# An antibody interface with a RelE/StbE family toxin

The target was a type II toxin-antitoxin system mRNA interferase toxin of the RelE/StbE family, from Verrucomicrobiota.

Target sequence: MLIDLSKRFRTRIRAFPKSRRREIARVIDAVRDGFGAPHLHSGLGIRRLQGNYFACRAGLKLRLVFRARAGVLYFITAGNHDEVEAFMKSL

Starting antibody Fv, numbered sequentially along each chain: VH: DVQLKQSGPGLVQPSQSLSITCTVSGFSLSKYVVHWVRQSPGKGLEWLGVIFKDGRKPYNAAFISRLTISKDNSKSQVFFKMNSLQANDTGIYYCGRTNSDDVIEYWGQGTSVTVSS VL: DIQMTQTTSSLSASLGDRVTISCRASQDIFDDNNWYQQKPDGTVKLLIYYTNKLNSGVPSRFSGSGSGTDYSLTISNLEQEDIATYFCQQLLVFPATFGGGTKLEIK

Computed backbone of the complex, before any changes:
């Protein structure tokens, strides 16, 4: 799988403390390695939102939103449950 | 008019290399993704690899040790090279461009390859 | 890797028939299933993508359905030009994988 990060995602992540950004990077790598391998999904909280949009866990309250298409994971935004819901409604 | 025209040898000796050129027209290689797929009697359709518009080139792990995909955007050409061919590499090799939904829609005519021993 | 399985390797039908070709993924592919037609001359065409979306220029007698791991292609009102081999595919993850194909013949 290839990883791409949107401008919106990079901007959102820059607002987090350094330790949080390191955790997010570890989660992105784990999703890259585990997407398409269901036995590796545990603890990542990967679930389909709608169409080709997915979310995964990056800590207790943070979710990462990404699209999975044509061998690419495209990370679009990060937020709590409400922020992810608002983002999906804005589509 | 989107077209992909393939060239390259039809007969290859065992352990030799296969080279196929996919010449494209009707679009720019700097803006579109090209895949390679083969069809063999023993394994049907197999995805071999892809070259993205930014130059990244994921390969099927089964072929990564002997496969090279490259392109020249200015010549509108995609190059496929596979080393160390054996009899089970006999088949038809296709290049294919994705559409705006990232699905392989436009296929070359195929290059028939026979590896004779 | 995700395996795509077409258990029917060949199928005979009459002109005007309705034919359904099945495909099963080894895991959920989230509707990312495509169908290809390969004519006897080797020409490959995209018919259906993302389970049920008809590609431009494809006759409306072709349709797709499914979800999860189970997908199908339906050809209604079978015509002579539909003699071909039909492949399902997933392109959700690398390596992209195809079903073994179903060869359709006219009686």
């Amino acid at each position: 799988m290839l990883i791409d990060l949107s401008k919106r995602f990079r901007t959102r992540i820059r607002a987090f403390p350094k330790s949080r950004r390191r955790e997010i990077a570890r989660v992105i790598d784990a999703v890259r390695d585990g997407f398409g391998a269901p036995h590796l999904h545990s603890g990542l909280g990967i679930r389909r939102l709608q169409g080709n949009y997915f979310a995964c866990r990056a800590g207790l309250k943070l979710r990462l939103v990404f699209r999975a298409r044509a061998g690419v994971l495209y990370f679009i935004t990060a937020g709590n449950h409400d922020e992810v819901e608002a983002f999906m409604k804005s589509l | 008019d989107v077209q992909l025209k393939q060239s390259g040898p039809g007969l290859v000796q065992p352990s030799q290399s296969l080279s196929i050129t996919c010449t494209v027209s009707g679009f720019s290689l700097s803006k579109y993704v090209v895949h390679w797929v083969r069809q063999s009697p023993g394994k049907g359709l197999e995805w071999l690899g892809v070259i993205f518009k930014d130059g990244r080139k994921p390969y099927n792990a089964a072929f990564i040790s002997r496969l090279t995909i490259s392109k020249d955007n200015s010549k509108s050409q995609v190059f496929f090279k596979m080393n160390s061919l054996q009899a089970n590499d006999t088949g038809i090799y296709y290049c294919g461009r994705t559409n705006s939904d990232d699905v392989i829609e436009y296929w070359g005519q195929g290059t028939s390859v026979t590896v004779s021993s | 890797d995700i395996q795509m399985t077409q258990t029917t390797s060949s199928l005979s039908a009459s002109l005007g028939d309705r034919v359904t070709i099945s495909c099963r993924a080894s895991q959920d592919i989230f509707d990312d299933n495509n169908w290809y037609q390969q004519k006897p001359d080797g020409t490959v065409k995209l018919l259906i993508y993302y389970t049920n979306k008809l590609n431009s220029g494809v006759p409306s007698r072709f349709s797709g359905s499914g979800s999860g791991t189970d997908y199908s292609l339906t050809i209604s009102n079978l015509e002579q030009e539909d003699i071909a081999t039909y492949f399902c595919q997933q392109l959700l993850v690398f390596p992209a994988t195809f079903g073994g194909g179903t060869k359709l013949e006219i009686k």

All structures were modelled, and every effect on binding was predicted from them, not measured.

## The contacts at target Arg48 and Leu2

The first trial put tryptophan in place of L:Phe30 (H: and L: mark the binder's heavy and light chains; target residues have no prefix). The phenylalanine lay against Arg48 and Phe54, and its backbone hydrogen-bonded to Arg48. Compared with the parent sequence, the best design so far, predicted binding was far weaker. No reliable pose emerged, perhaps because the larger indole did not fit.

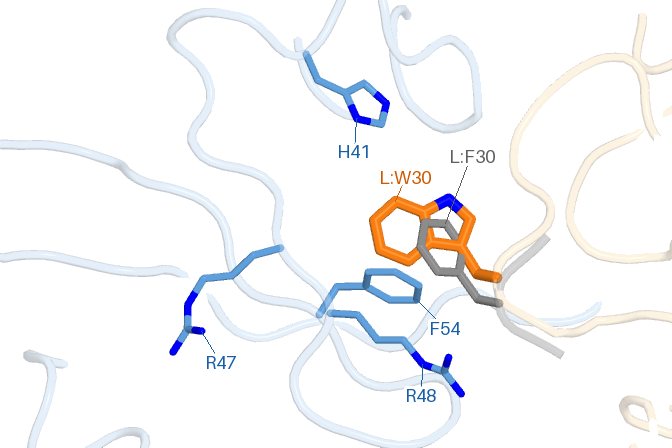
Tryptophan (orange) in place of L:Phe30 (gray), with target His41, Arg47, Arg48 and Phe54 in blue. Throughout, dashed lines are the polar contacts of just the one model drawn; the text follows the consensus of the predictions, so the two can differ.

The second trial combined aspartate in place of H:Arg56, glutamine in place of H:Asp101, tryptophan in place of L:Tyr50 and histidine in place of L:Phe94. H:Arg56 had touched Leu2 and formed a salt bridge with Asp4, while H:Asp101 had no stable partner. L:Tyr50 had hydrogen-bonded to Arg48 and the Gly51 backbone, and L:Phe94 had covered Ala70 and Gly71. According to the prediction, these swaps made the binder far worse at holding the target. Its placement was uncertain, but an acid facing Asp4 was one plausible cause.

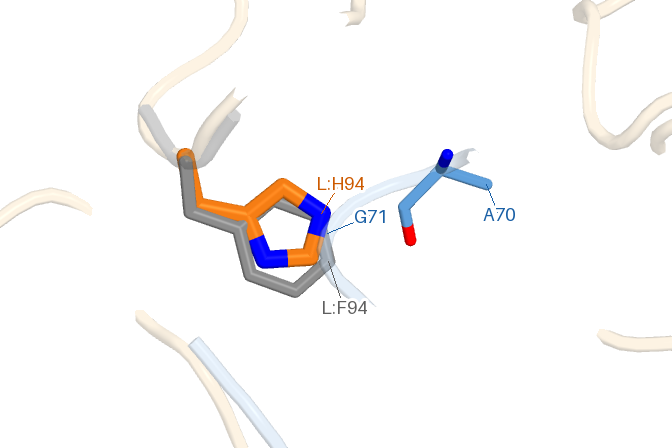
Histidine in place of L:Phe94, overlaid on the earlier pose beside target Ala70 and Gly71.

Next came threonine in place of H:Phe52, glycine in place of H:Arg56, leucine in place of L:Phe30 and phenylalanine in place of L:Tyr50. H:Phe52 had rested on Leu2 and Val72, H:Arg56 had engaged Leu2 and Asp4, and both light-chain residues had met Arg48. As a result, much predicted affinity was lost. The complex was poorly defined, and the loss could have arisen around either Leu2 or Arg48.

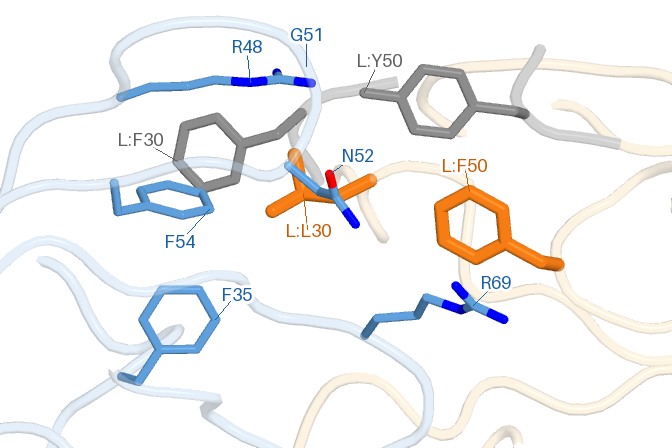
Leucine in place of L:Phe30 and phenylalanine in place of L:Tyr50, near target Arg48, Gly51 and Phe54.

## CDR-L3 and the target segment around Ala70

The fourth trial put tyrosine in place of L:Leu91, which touched Ala70 and shared a backbone hydrogen bond with it. Against the parent sequence, computed binding was weaker. No dependable pose was found; a bulky ring may have hindered the close approach that backbone pairing requires.

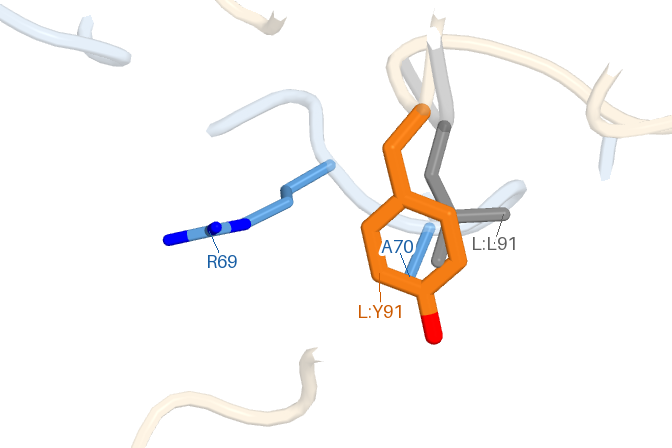
Tyrosine in place of L:Leu91, beside target Arg69 and Ala70.

Asparagine was then tried in place of L:Leu92, which nestled against Phe35 and Ala68 and paired its backbone with that of Gly71. The swap was predicted to make the binder much worse at holding the target. New contacts could not be assigned, but a polar amide probably suited this nonpolar patch poorly.

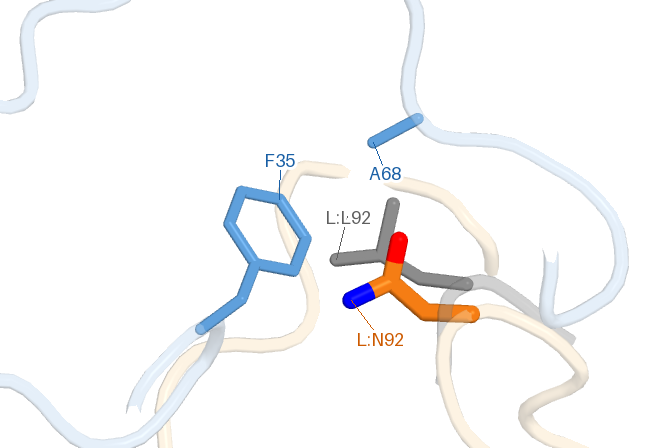
Asparagine in place of L:Leu92, beside target Phe35 and Ala68.

The sixth trial paired alanine in place of H:Phe52, the ring on Leu2 and Val72, with histidine in place of L:Phe94, the ring on Ala70 and Gly71. Together they cost a great deal of predicted affinity, and the pose became uncertain. Both reduced hydrophobic surface, so either could have been responsible.

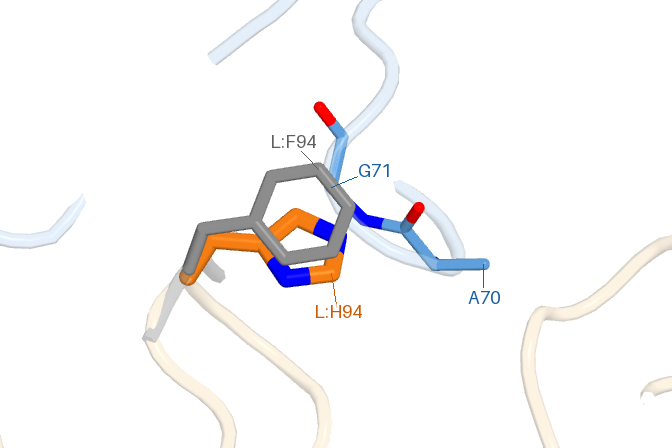
Histidine in place of L:Phe94, superimposed on the earlier pose with target Ala70 and Gly71.

Valine in place of L:Phe94 changed only the residue covering Ala70 and Gly71. Relative to the parent sequence, modelled binding was weaker, with no trustworthy pose. Glycine leaves its backbone exposed, and a flat ring probably covered that surface better than a short, branched side chain could.

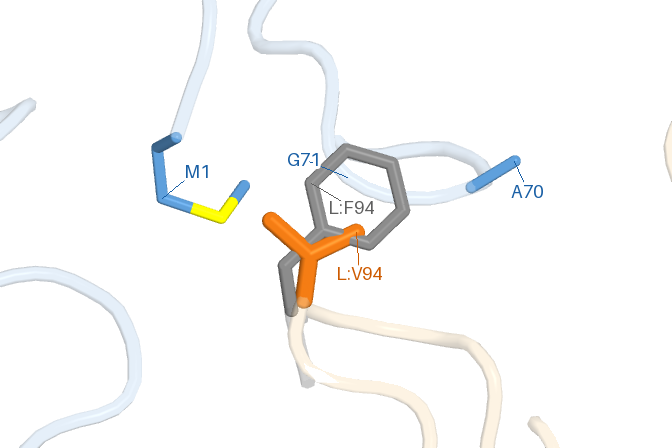
Valine in place of L:Phe94, near target Met1, Ala70 and Gly71.

The eighth trial put phenylalanine in place of L:Leu92, the partner of Phe35, Ala68 and Gly71. In the prediction, the binder held the target far less well and could not be placed reliably. Since asparagine had also fared badly, the site appeared to select for leucine's shape as well as its hydrophobicity. No swap had so far been retained.

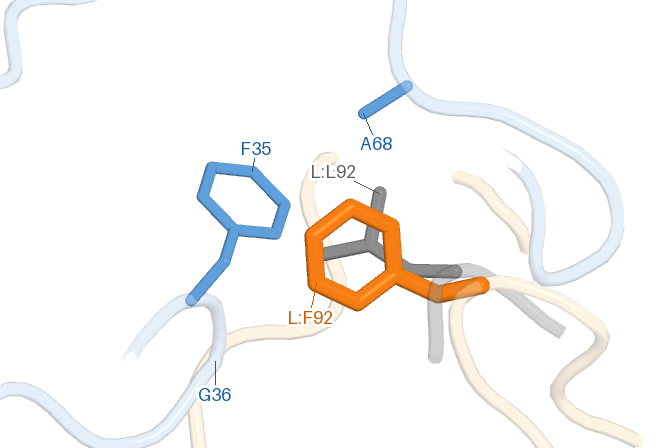
Phenylalanine in place of L:Leu92, near target Phe35, Gly36 and Ala68.

## CDR-L1 and target Arg48 and Arg69

The ninth trial put glutamate in place of L:Asp32, which had no persistent target contact. As a result, predicted affinity was gained, and the variant became the parent sequence. L:Glu32 leaned on Arg69, while H:Asp102 ceased to pack against that residue. The extra methylene plausibly brought the acid nearer the arginine, although no new salt bridge appeared.

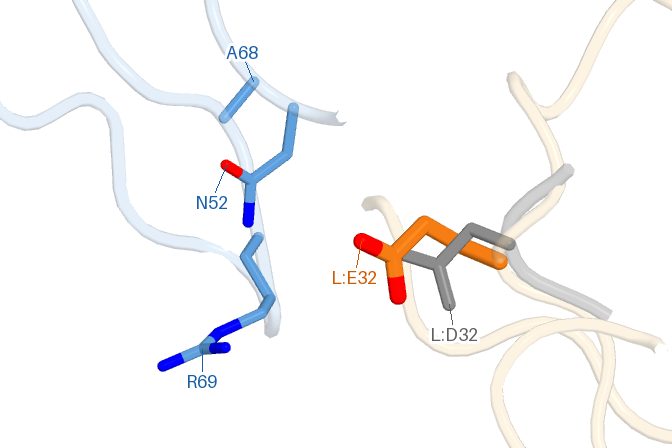
Glutamate in place of L:Asp32, near target Asn52, Ala68 and Arg69.

The tenth trial combined lysine in place of L:Gln27, arginine in place of L:Phe30, tyrosine in place of L:Leu91 and leucine in place of L:Phe94. L:Gln27 had hydrogen-bonded to the Gly36 backbone, L:Phe30 had touched Phe35, Arg48 and Phe54, and the other two had met Ala70. Predicted binding was far weaker than the parent's, and no clear pose remained. Repulsion between L:Arg30 and Arg48 may have compounded the penalty already seen for L:Tyr91.

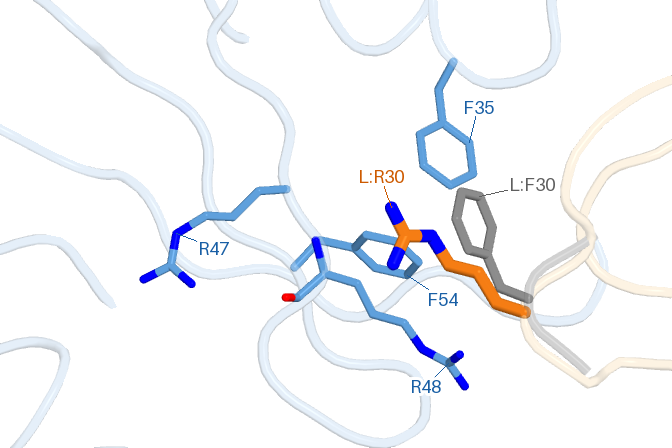
Arginine in place of L:Phe30, overlaid on the earlier pose near target Phe35, Arg47, Arg48 and Phe54.

Tyrosine in place of L:Phe30 was next paired with arginine in place of L:Tyr50; both original residues had hydrogen-bonded to Arg48. According to the prediction, the binder was about as good as before at holding the target, and the parent was kept. L:Tyr30 retained Arg48 and Phe54 and added a hydrogen bond to His41, whereas L:Arg50 only grazed Asn52. Packing on Phe35, Gly36 and Arg69 also thinned, so gains and losses may have cancelled.

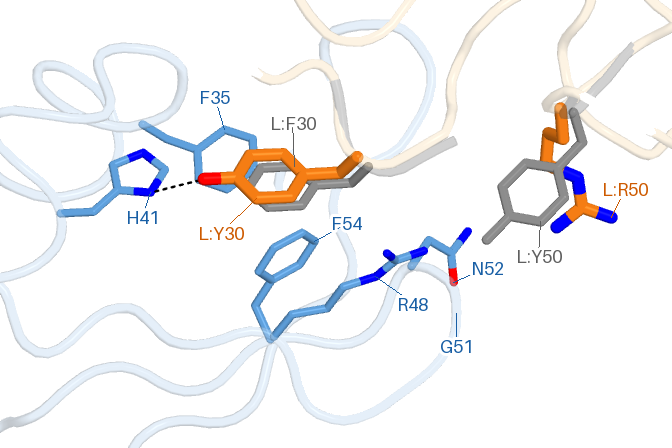
Tyrosine in place of L:Phe30 and arginine in place of L:Tyr50, near target His41, Arg48, Asn52 and Phe54.

The twelfth trial put leucine in place of both L:Phe30 and L:Glu32, and phenylalanine in place of both L:Asp31 and L:Leu91. These residues had supplied packing on Phe35, Arg48, Phe54, Arg69 and Ala70, plus a salt bridge from L:Asp31 to Arg48. Computed affinity fell sharply, leaving the pose unresolved. Removing two acids from beside the target's arginines was a likely contributor.

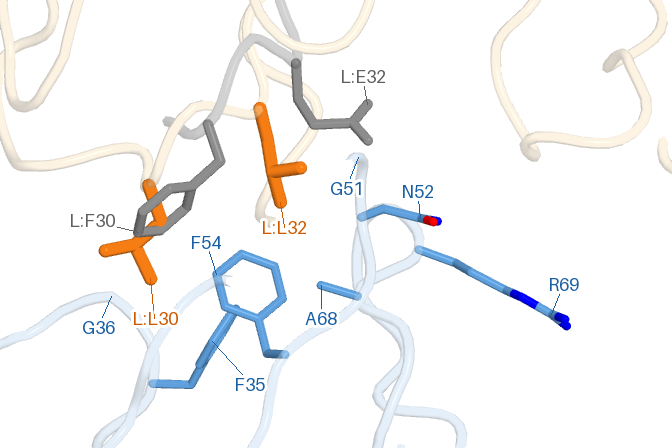
Leucine in place of both L:Phe30 and L:Glu32, near target Phe35, Asn52, Phe54 and Arg69.

## The surfaces around target Leu2 and Arg69

The thirteenth trial joined methionine in place of H:Phe52, which touched Leu2 and Val72, with tyrosine in place of L:Phe30, which touched Phe35, Arg48 and Phe54. Against the parent sequence, predicted binding was stronger, and both swaps were carried forward. L:Tyr30 preserved the old contacts, while H:Met52 kept only Leu2. L:Phe94 now reached Leu2 too, and L:Glu32 lost its packing on Arg69. Flexible methionine may have allowed a closer fit around Leu2, but neither swap was tested alone.

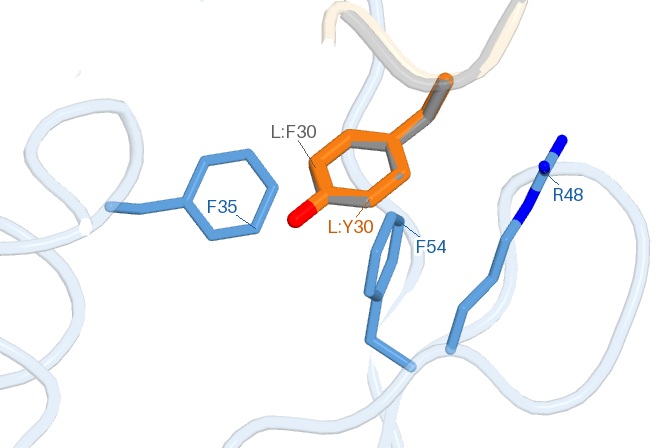
Tyrosine in place of L:Phe30, beside target Phe35, Arg48 and Phe54.

Isoleucine was then tried in place of L:Phe94, which spanned Leu2, Ala70 and Gly71. The swap was predicted to make the binder far worse at holding the target, and it was dropped. Isoleucine reached only Gly71, and renewed contacts between L:Tyr50 and Gly51 did not compensate. As with valine, hydrophobicity seemed insufficient without the ring's breadth.

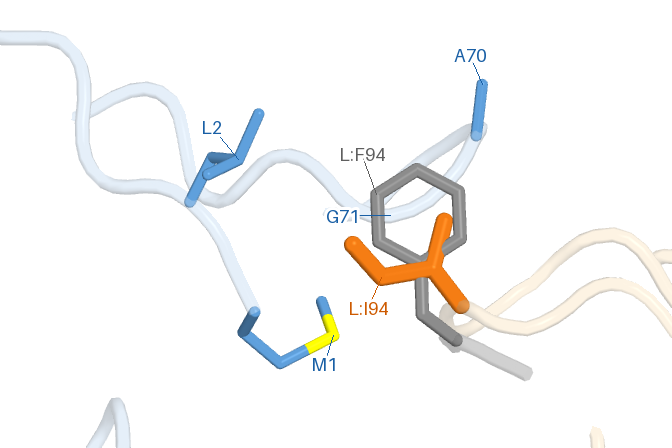
Isoleucine in place of L:Phe94, near target Met1, Leu2, Ala70 and Gly71.

The fifteenth trial introduced threonine in place of H:Lys57, lysine in place of H:Ser100, valine in place of L:Ile29 and arginine in place of L:Tyr50. H:Ser100 had brushed Arg69, L:Tyr50 had hydrogen-bonded to Arg48, and the others had no lasting contacts. Predicted affinity was gained, and all four entered the parent sequence. H:Asp102 packed on Arg69 again and H:Asp54 no longer lay near the like-charged Asp4, which may have helped. However, L:Arg50 sat near the positive Arg69, H:Lys100 merely skimmed it, and some packing on Phe35 and Gly36 disappeared. The contacts did not clearly explain the gain.

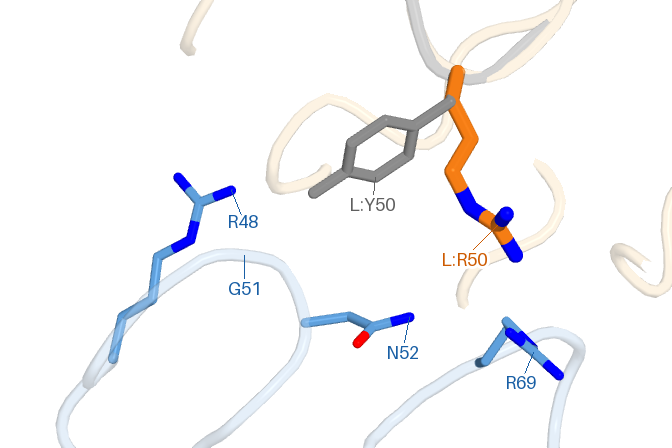
Arginine in place of L:Tyr50, near target Arg48, Gly51, Asn52 and Arg69.

The sixteenth trial put leucine in place of H:Asp102, asparagine in place of L:Leu91, threonine in place of L:Leu92 and valine in place of L:Phe94. The aspartate had formed a salt bridge with Arg69, the leucines had paired with the Ala70 and Gly71 backbone, and the ring had covered both residues and Leu2. Modelled binding was far weaker than that of the parent, which was kept. The H:Asp102 bridge vanished, although H:Asp101 formed another. L:Thr92 lost Ala68 and the Gly71 bond, L:Val94 touched only Met1 and Gly71, and L:Tyr30 lost its bond to Arg48. Together these losses probably loosened the interface.

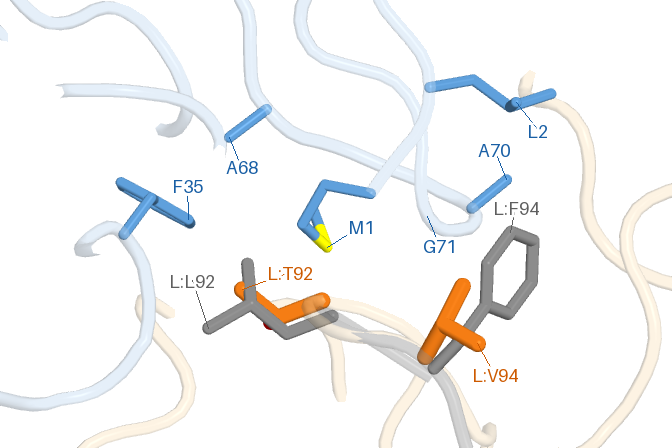
Threonine in place of L:Leu92 and valine in place of L:Phe94, near target Met1, Leu2, Phe35, Ala68, Ala70 and Gly71.

## The interface as a whole

The best design came from the fifteenth trial and carried H:Met52, H:Thr57, H:Lys100, L:Val29, L:Tyr30, L:Glu32 and L:Arg50. It was predicted to bind far better than the starting design, with moderate confidence in the modelled interface.

Final sequence: VH: DVQLKQSGPGLVQPSQSLSITCTVSGFSLSKYVVHWVRQSPGKGLEWLGVIMKDGRTPYNAAFISRLTISKDNSKSQVFFKMNSLQANDTGIYYCGRTNKDDVIEYWGQGTSVTVSS VL: DIQMTQTTSSLSASLGDRVTISCRASQDVYDENNWYQQKPDGTVKLLIYRTNKLNSGVPSRFSGSGSGTDYSLTISNLEQEDIATYFCQQLLVFPATFGGGTKLEIK

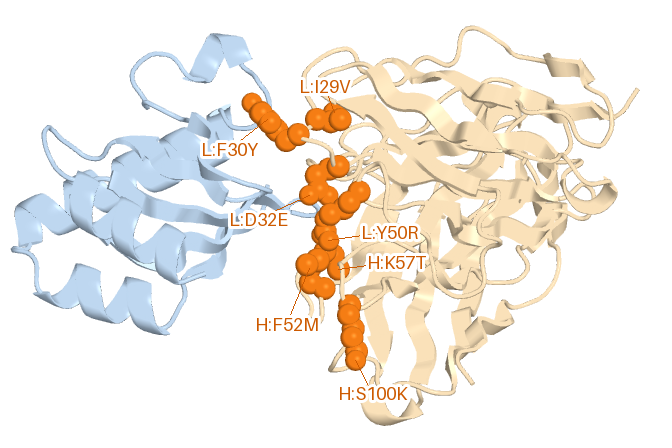
The final complex, with the target pale blue, the binder pale orange and the side chains that differ from the start as orange spheres.

The predictions favored a CDR-L3 paired with the backbone of Ala70 and Gly71, with leucines at L:91 and L:92 and phenylalanine at L:94. They also favored phenylalanine or tyrosine at L:30, against Arg48 and Phe54, and a sizeable hydrophobic side chain at H:52, on Leu2. The best design kept salt bridges from L:Asp31 to Arg48, H:Asp102 to Arg69 and H:Arg56 to Asp4, though none was tested in isolation. Glutamate was preferred to aspartate at L:32.

Single swaps argued against tryptophan at L:30, tyrosine at L:91, asparagine or phenylalanine at L:92, and valine or isoleucine at L:94. Overall, the models favored closely sized nonpolar side chains on the target's hydrophobic and backbone surfaces, flanked by complementary charges.